# Shaping a nanobody against the dehydratase ustZ

The starting design is a 116-residue nanobody that sits against a mostly helical face of its target, the dehydratase ustZ from Sordariomycetes, or possibly one domain of it. Nothing here has been measured: every structure and outcome is a computed prediction.

Target sequence: MASHHQLLCLNILGFRKPGISTEDYRNYMVNVHAPLVAGLMEKYGFLHFTMSHASEQSPQLMDQLYDAQFANTASYDCCVQIVFPSIECFVNMKADPYFKQTVGPDHEKFADTKRSQMMIGWFSPLLINGQQTDSLSAAE

Starting nanobody: QVQLVESGGGLVQPGGRLRLSCAASGFTSSIILMQWYRQSPGTERELVAAIAMSISFTDYGDSVKGRFTISRDNAKTTVYLEMNSLKPEDTATYYCSAPIRGKEYWGRGTQVTVSS

In silico complex, binder last:
Amino acid sequence: MASHHQLLCLNILGFRKPGISTEDYRNYMVNVHAPLVAGLMEKYGFLHFTMSHASEQSPQLMDQLYDAQFANTASYDCCVQIVFPSIECFVNMKADPYFKQTVGPDHEKFADTKRSQMMIGWFSPLLINGQQTDSLSAAE
Amino acid sequence: QVQLVESGGGLVQPGGRLRLSCAASGFTSSIILMQWYRQSPGTERELVAAIAMSISFTDYGDSVKGRFTISRDNAKTTVYLEMNSLKPEDTATYYCSAPIRGKEYWGRGTQVTVSS
């Protein structure tokens, strides 16, 4: 049984493969790669799978938020967040023949995999779709 | 029940041309990606080309880039591989594949032989 307090999140900071446009990078990741893997994530009990991508507007948007605390901007092209209740979920998904045969190799179509950066840690859902979660409300 | 059927293989001289086809049928979900792989005896299968079915995106193996072109006909759920400037090292069995709902499906393959 998954713990309600101890969700894991793998954060992937990705860079686009040399020679593809930022538009093609996002479009492939959202409309091709994500659908290829989402069913497998459902099979192995994953809870959230989200992506954010830098755009041509990103510098101008960051300028609107600027102050000394917001001055250091990152250079990665996307951030992928994957949330799951235990490390076994991801270990088992990676061991699945479909992941090895299809999902893993698909990364080479859009990503500069040598530059990707991984971080795994705790996930605390606090405000989702404009609503405070039980974790935030039940912090008694 | 999912079937991928390749056609268009054959014997051709170096510098020649072939056009492979792969038709998909029997699927219950949309096909998002279709691919061509090839394999020579004693080697691992290698990616030749891939095409997204819902967006404008193609990818090619380094050894065929500039010589091979992948294309699609969504009305027929069919992809094509135009092979130009064929070389003896292109000799292989060519397989069509498609990932559908968490499983990779494969055709039986079509033989391409490049020799004089």
């Amino acid at each position: 049984m998954a713990s309600h307090h101890q969700l894991l999140c793998l954060n992937i900071l990705g860079f686009r493969k040399p020679g593809i446009s930022t538009e093609d990078y996002r479009n492939y990741m959202v409309n091709v790669h994500a659908p290829l893997v989402a069913g497998l994530m459902e099979k192995y009990g994953f809870l959230h799978f989200t992506m954010s991508h830098a755009s041509e507007q990103s510098p101008q948007l960051m300028d609107q938020l600027y102050d000394a605390q917001f001055a250091n901007t990152a250079s990665y092209d996307c951030c992928v967040q994957i949330v799951f209740p235990s490390i076994e979920c991801f270990v088992n998904m990676k061991a699945d023949p479909y992941f090895k045969q299809t999902v893993g190799p698909d990364h080479e179509k859009f990503a500069d995999t040598k530059r990707s950066q991984m971080m795994i840690g705790w996930f605390s859902p606090l405000l989702i779709n404009g609503q405070q979660t039980d974790s935030l409300s039940a912090a008694e | 029940q999912v079937q991928l059927v390749e056609s268009g293989g054959g014997l051709v001289q170096p510098g020649g041309r072939l056009r492979l086809s792969c038709a998909a049928s029997g699927f219950t979900s949309s096909i998002i990606l279709m691919q061509w792989y090839r394999q020579s005896p004693g080697t691992e299968r290698e990616l030749v080309a891939a095409i997204a079915m819902s967006i404008s995106f193609t990818d090619y193996g380094d050894s065929v880039k500039g010589r091979f072109t992948i294309s699609r006909d969504n009305a027929k759920t069919t992809v094509y591989l135009e092979m130009n400037s064929l070389k003896p090292e292109d000799t292989a069995t060519y397989y069509c594949s498609a990932p559908i709902r968490g499983k990779e499906y494969w055709g039986r393959g079509t033989q391409v032989t490049v020799s004089s």

Numbering is sequential along each chain and follows no antibody scheme. The nanobody's CDR1 covers target Val32 and Pro35 and reaches Lys109. CDR2 lies over Asn27, Tyr28 and Val32, also meeting Lys17 and Lys109. CDR3 rests on Leu36, Tyr98 and Thr102, while the framework touches Gln101. Each design alters the current lead, the best sequence so far, and is compared with it.

## Design 1: I32S/K103R

Binder Ile32 in CDR1 packs against target Val32 and Pro35, while Lys103 in CDR3 grazes target Tyr98. What follows when they become serine and arginine?

Prediction: The design ranks worse. Ser32 keeps those neighbours and hydrogen-bonds to the Val32 backbone, Arg103 stays peripheral, and binder Arg101 gains a salt bridge to target Glu42. However, binder Gln35 and Ala50 lose target Lys109, and Asp59 loses Lys17. These distant losses suggest a shifted pose, though neither change can be singled out.

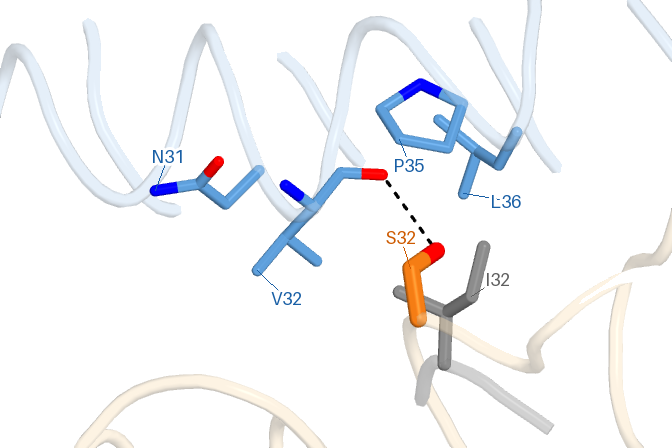
I32S beside target Asn31, Val32, Pro35 and Leu36, with the old side chain gray, the new one orange and target residues blue. The close-ups each come from a single predicted structure, whose polar contacts are dashed; a bond that most other predictions lack is treated as absent in the text.

## Design 2: I55V/E104Q

In CDR2, Ile55 lies against target Asn27, Tyr28 and Val32. In CDR3, Glu104 packs against and hydrogen-bonds to target Thr102. How does shortening one and neutralizing the other play out?

Prediction: The predicted loss is large, and no reliable binding arrangement emerges. Glutamine may be a poorer hydrogen-bond acceptor for the threonine, but the two changes are not separated here.

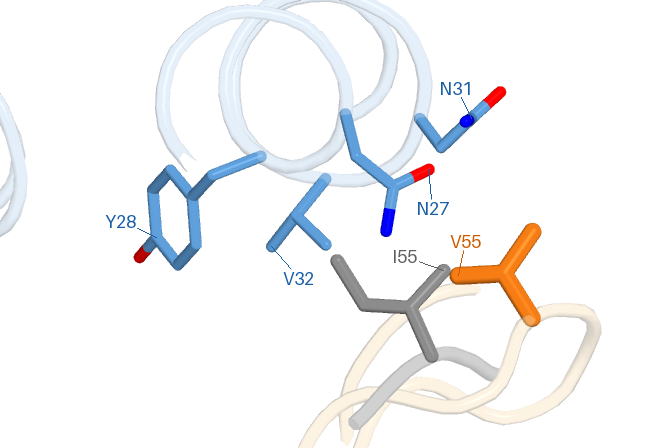
I55V with target Asn27, Tyr28, Asn31 and Val32.

## Design 3: G102S

Binder Gly102 in CDR3 only brushes target Tyr98. What does a small polar side chain do here?

Prediction: The nanobody is predicted to bind more tightly, and this design becomes the current lead. Ser102 packs against Tyr98 and hydrogen-bonds to the backbone of target Leu40, probably anchoring a stretch of loop that had little grip.

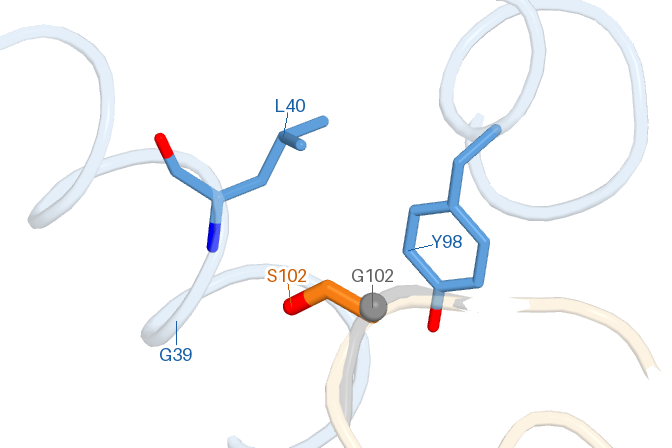
G102S near target Gly39, Leu40 and Tyr98.

## Design 4: S56D

Ser56 in CDR2 is just within reach of target Asp24. How does aspartate fare in its place?

Prediction: It ranks far worse, and the complex cannot be placed with confidence. Repulsion from Asp24 is plausible, although there is no dependable structure to confirm it.

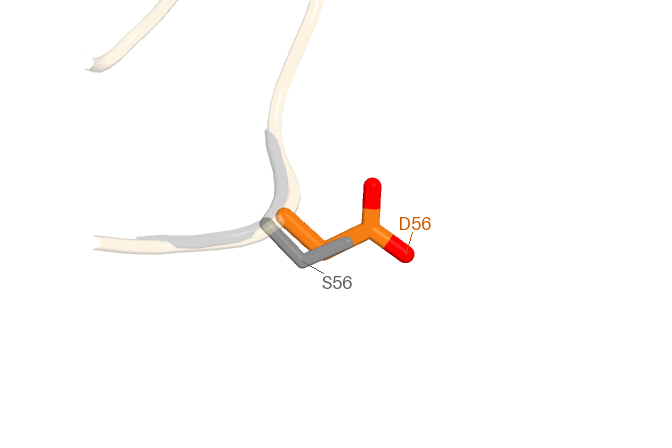
S56D, with no target residue near enough to be drawn.

## Design 5: I55Q/K103W

Binder Ile55 covers target Asn27, Tyr28 and Val32, and Lys103 skims Tyr98. What is the effect of a polar glutamine at the first site and a bulky tryptophan at the second?

Prediction: The predicted effect is strongly negative, leaving the binding mode uncertain. Glutamine may suit the largely nonpolar patch poorly, tryptophan may crowd CDR3, or both.

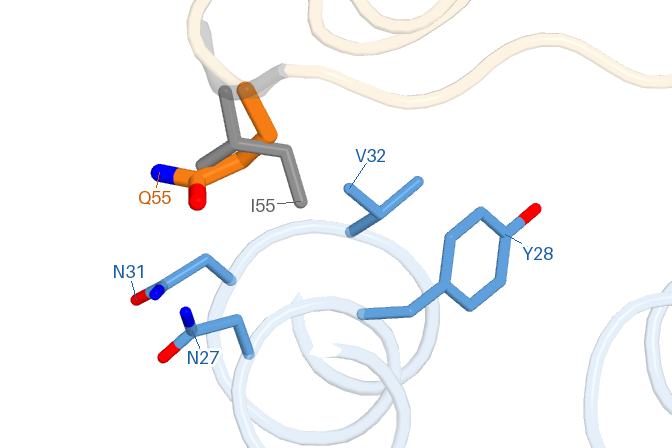
I55Q alongside target Asn27, Tyr28, Asn31 and Val32.

## Design 6: P99A/K103M

Pro99 in CDR3 nestles against target Leu36, Tyr98 and Thr102, while binder Lys103 hardly meets Tyr98. Where do alanine and methionine leave the design?

Prediction: It ranks about level, so the current lead stays. Ala99 makes only faint contact, and Met103 remains marginal. Binder Leu33 moves from target Val32 to Leu36, Ala52 picks up Val32, and Ser102 packs on Leu40. This repacking may offset the lost proline contacts.

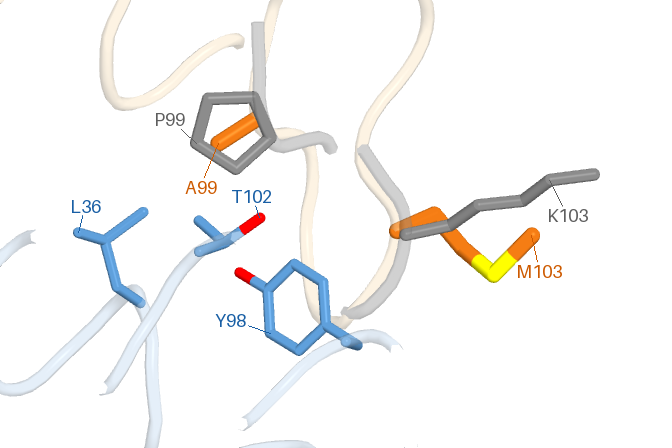
P99A/K103M with target Leu36, Tyr98 and Thr102.

## Design 7: Q35S/P99L

Binder Gln35 in CDR1 hydrogen-bonds to target Lys109, and Pro99 sits against Leu36, Tyr98 and Thr102. What happens with a shorter serine and a larger leucine, respectively?

Prediction: The pair is predicted to bind much more weakly, with no trustworthy pose. Serine may fall short of the lysine, and leucine may overfill the proline's space; either could be responsible.

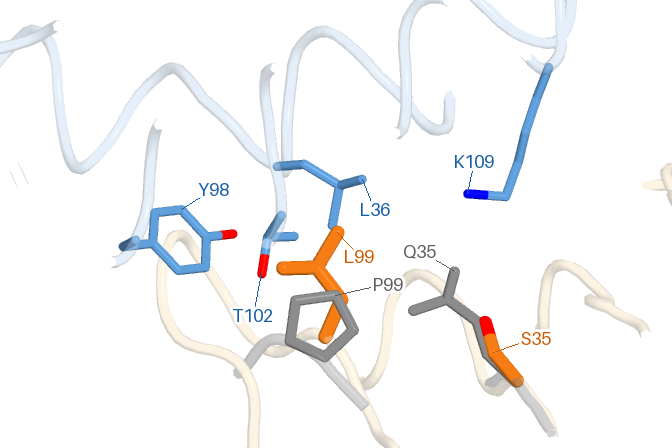
Q35S/P99L laid onto the earlier design's pose, with target Leu36, Tyr98, Thr102 and Lys109.

## Design 8: S56H

Binder Ser56 makes glancing contact with target Asp24. How does histidine compare?

Prediction: The ranking is essentially unchanged, and the current lead is kept. His56 likewise only grazes Asp24. Since this larger residue is tolerated, aspartate's result seems more likely to reflect charge than size.

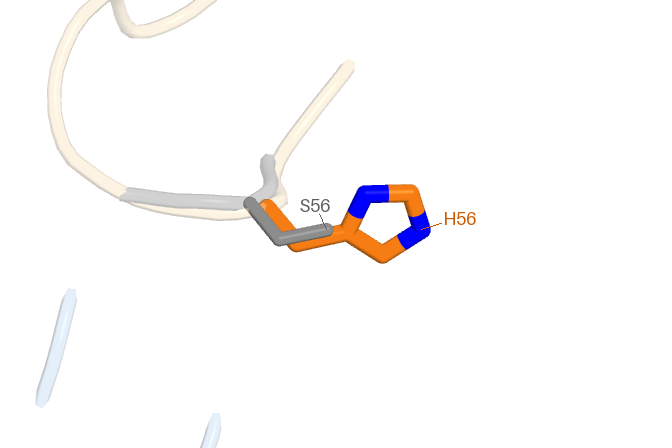
S56H, with no target residue within drawing distance.

## Design 9: Q35W/F57I

Binder Gln35 hydrogen-bonds to target Lys109, and in the current lead Phe57 of CDR2 packs against Asp24, Tyr28 and Lys109. What comes of tryptophan at 35 and isoleucine at 57?

Prediction: A large predicted loss follows, and the docking becomes unreliable. Tryptophan lacks the amide oxygen that can accept a bond from lysine, and isoleucine lacks phenylalanine's broad ring. Their separate costs are unknown.

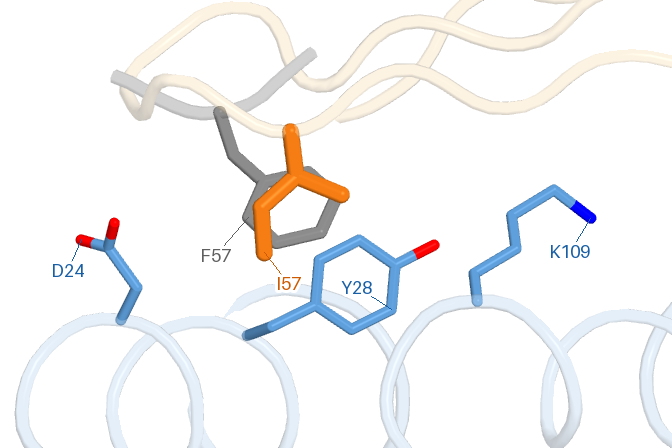
F57I among target Asp24, Tyr28 and Lys109.

## Design 10: L33I

Leu33 in CDR1 rests on target Val32. What does its isomer, isoleucine, do?

Prediction: The design ranks far worse, even though Ile33 reaches target Tyr28, Val32, Leu36 and Lys109. The contacts do not explain this. Branching nearer the backbone might strain the local fit, so touching more of the target need not mean fitting it better.

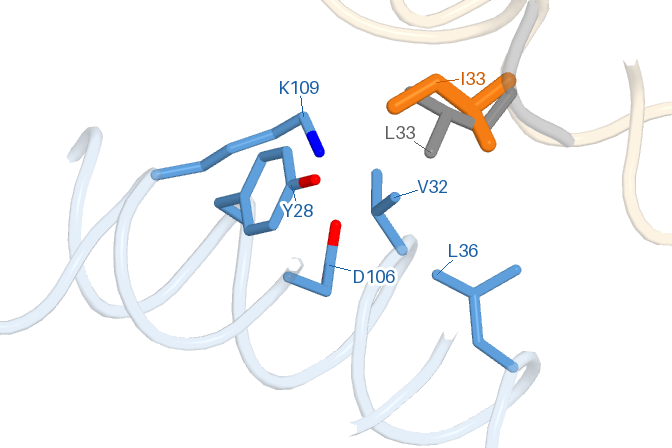
L33I with target Tyr28, Val32, Leu36, Asp106 and Lys109.

## Design 11: S54N/K103R

Ser54 in CDR2 lightly touches target Asn31, as binder Lys103 does Tyr98. How do asparagine and arginine perform at these sites?

Prediction: The result is a predicted gain, and both changes join the current lead. Asn54 hydrogen-bonds to the Asn31 backbone, while Arg103 still only brushes Tyr98. The new bond is a plausible explanation, but neither change is tested alone.

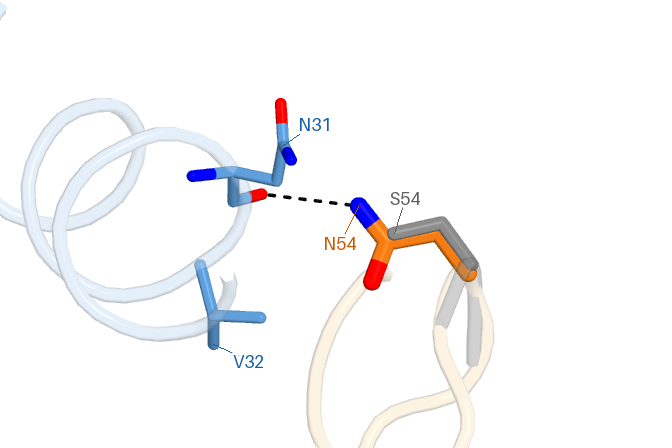
S54N next to target Asn31 and Val32.

## Design 12: I55L/S56T

Binder Ile55 contacts target Asn27, Tyr28 and Val32, and Ser56 lies at the fringe by Asp24. What do the similar residues leucine and threonine bring?

Prediction: This design is predicted to bind more weakly. Leu55 keeps Asn27 and Val32 but trades Tyr28 for Asn31. Thr56 stays peripheral, and framework Trp106 gains contact with target Gln101. Leucine's shape may fit less well, or threonine's branch may disturb the loop.

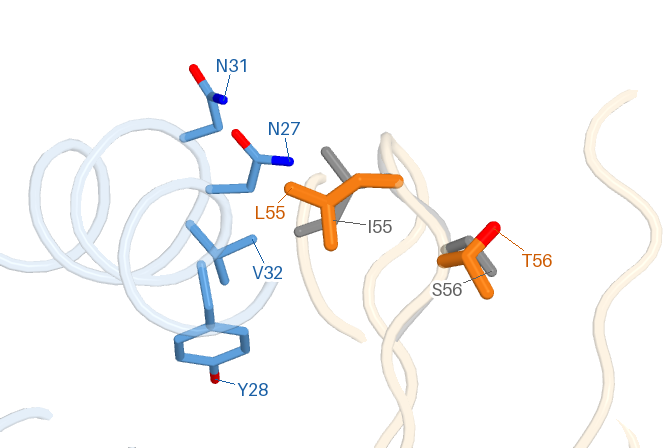
I55L/S56T near target Asn27, Tyr28, Asn31 and Val32.

## Design 13: I55V/S102Q

Binder Ile55 packs on target Asn27, Tyr28 and Val32, while Ser102 bonds to the Leu40 backbone and leans on Tyr98. What is the net effect of valine at 55 and glutamine at 102?

Prediction: There is no appreciable difference, so neither change is carried forward. Val55 packs only against Asn31. Gln102 lacks the hydrogen bond but spreads across Gly39, Leu40 and Tyr98, perhaps compensating. Valine's tolerance here casts suspicion on E104Q in design 2, though the backgrounds differ.

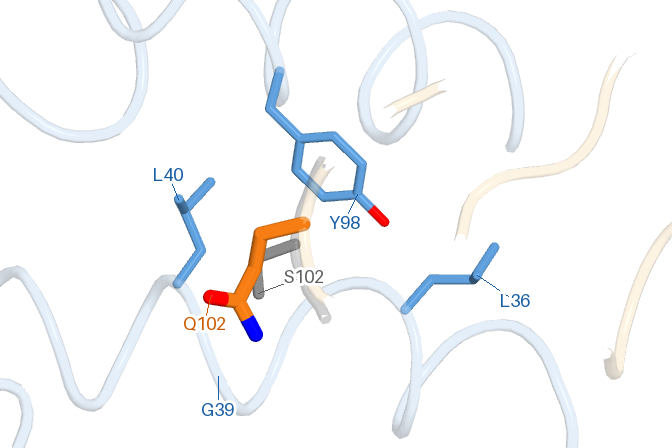
S102Q with target Leu36, Gly39, Leu40 and Tyr98.

## Design 14: L33R

Binder Leu33 makes a nonpolar contact with target Val32. How does a long, positively charged arginine behave there?

Prediction: The predicted effect is negative. Arg33 retains Val32 and forms a salt bridge with target Asp106, but it also presses against the like-charged Lys109, and binder Ile32 loses contact with target Leu36. Repulsion and disturbed packing probably outweigh the salt bridge.

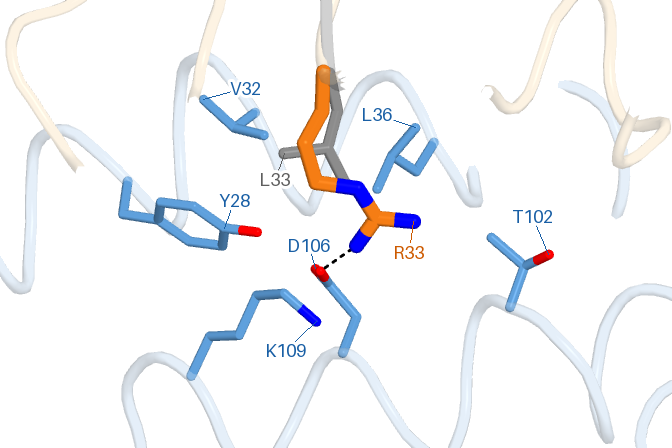
L33R amid target Tyr28, Val32, Leu36, Thr102, Asp106 and Lys109.

## Design 15: D59N/S102N

Asp59 in CDR2 forms a salt bridge with target Lys17 and packs on Lys109. Binder Ser102 bonds to the Leu40 backbone and touches Tyr98. What happens when both become asparagine?

Prediction: The design ranks better and becomes the current lead. Asn59 keeps the Lys109 contact without the salt bridge. Asn102 leaves Tyr98, packing against Gly39 and Leu40 and hydrogen-bonding to their backbones. Its amide may have the right reach for this part of the helix, although the gain belongs to the pair.

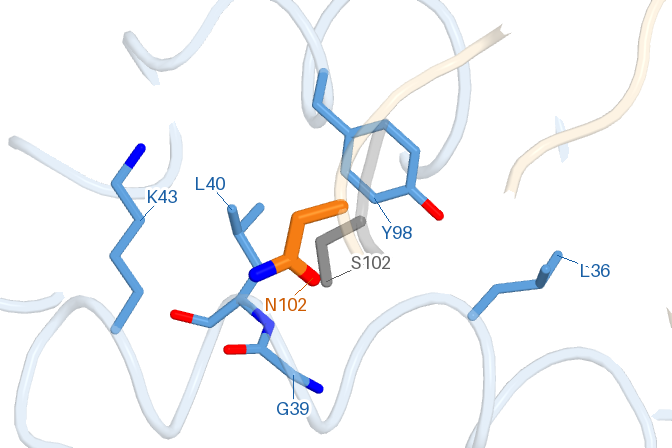
S102N beside target Leu36, Gly39, Leu40, Lys43 and Tyr98.

## What this target wants from a binder

Design 15 is the best overall. It carries S54N/D59N/G102N/K103R, ranks far better than the start, and has a confidently predicted interface.

Final nanobody: QVQLVESGGGLVQPGGRLRLSCAASGFTSSIILMQWYRQSPGTERELVAAIAMNISFTNYGDSVKGRFTISRDNAKTTVYLEMNSLKPEDTATYYCSAPIRNREYWGRGTQVTVSS

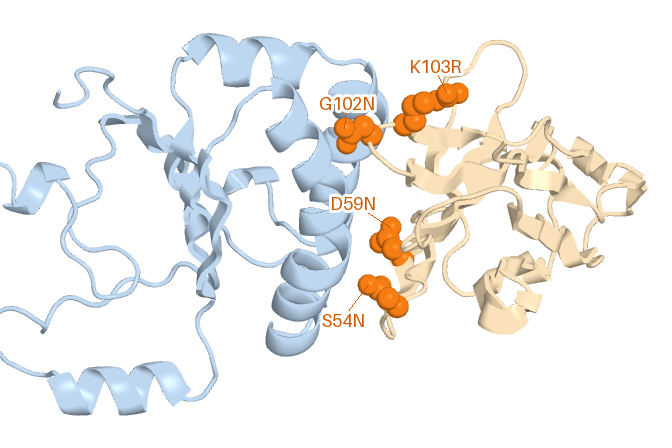
The whole final complex, with the target pale blue, the binder pale orange and side chains that differ from the start as orange spheres.

The predictions favor a well-fitted nonpolar core. Binder Ile32 covers target Val32, Pro35 and Leu36, with Leu33 also on Val32. Ile55 meets Asn27, Tyr28 and Val32, the Phe57 ring lies against Ile20, Asp24 and Tyr28, and the compact Pro99 fits against Leu36, Tyr98 and Thr102. Smaller residues at 55 and 99 are tolerated in some combinations, without a predicted gain.

Around this core, they favor modest polar side chains that reach the target's backbone: binder Asn54 for Asn31, and Asn102 for Gly39 and Leu40. They also support keeping binder Gln35, Ala50 and Asn59 around target Lys109, and Glu104 bonded to target Thr102. The salt bridge to Lys17 appears dispensable, and binder position 103 contributes little direct contact.

The clearest things to avoid are aspartate at binder position 56, near target Asp24, and isoleucine or arginine in place of Leu33. Replacing Gln35 or Glu104, enlarging Pro99, removing the Phe57 ring, making position 32 or 55 polar, or placing tryptophan at 103 also looks risky, though that evidence comes only from paired changes.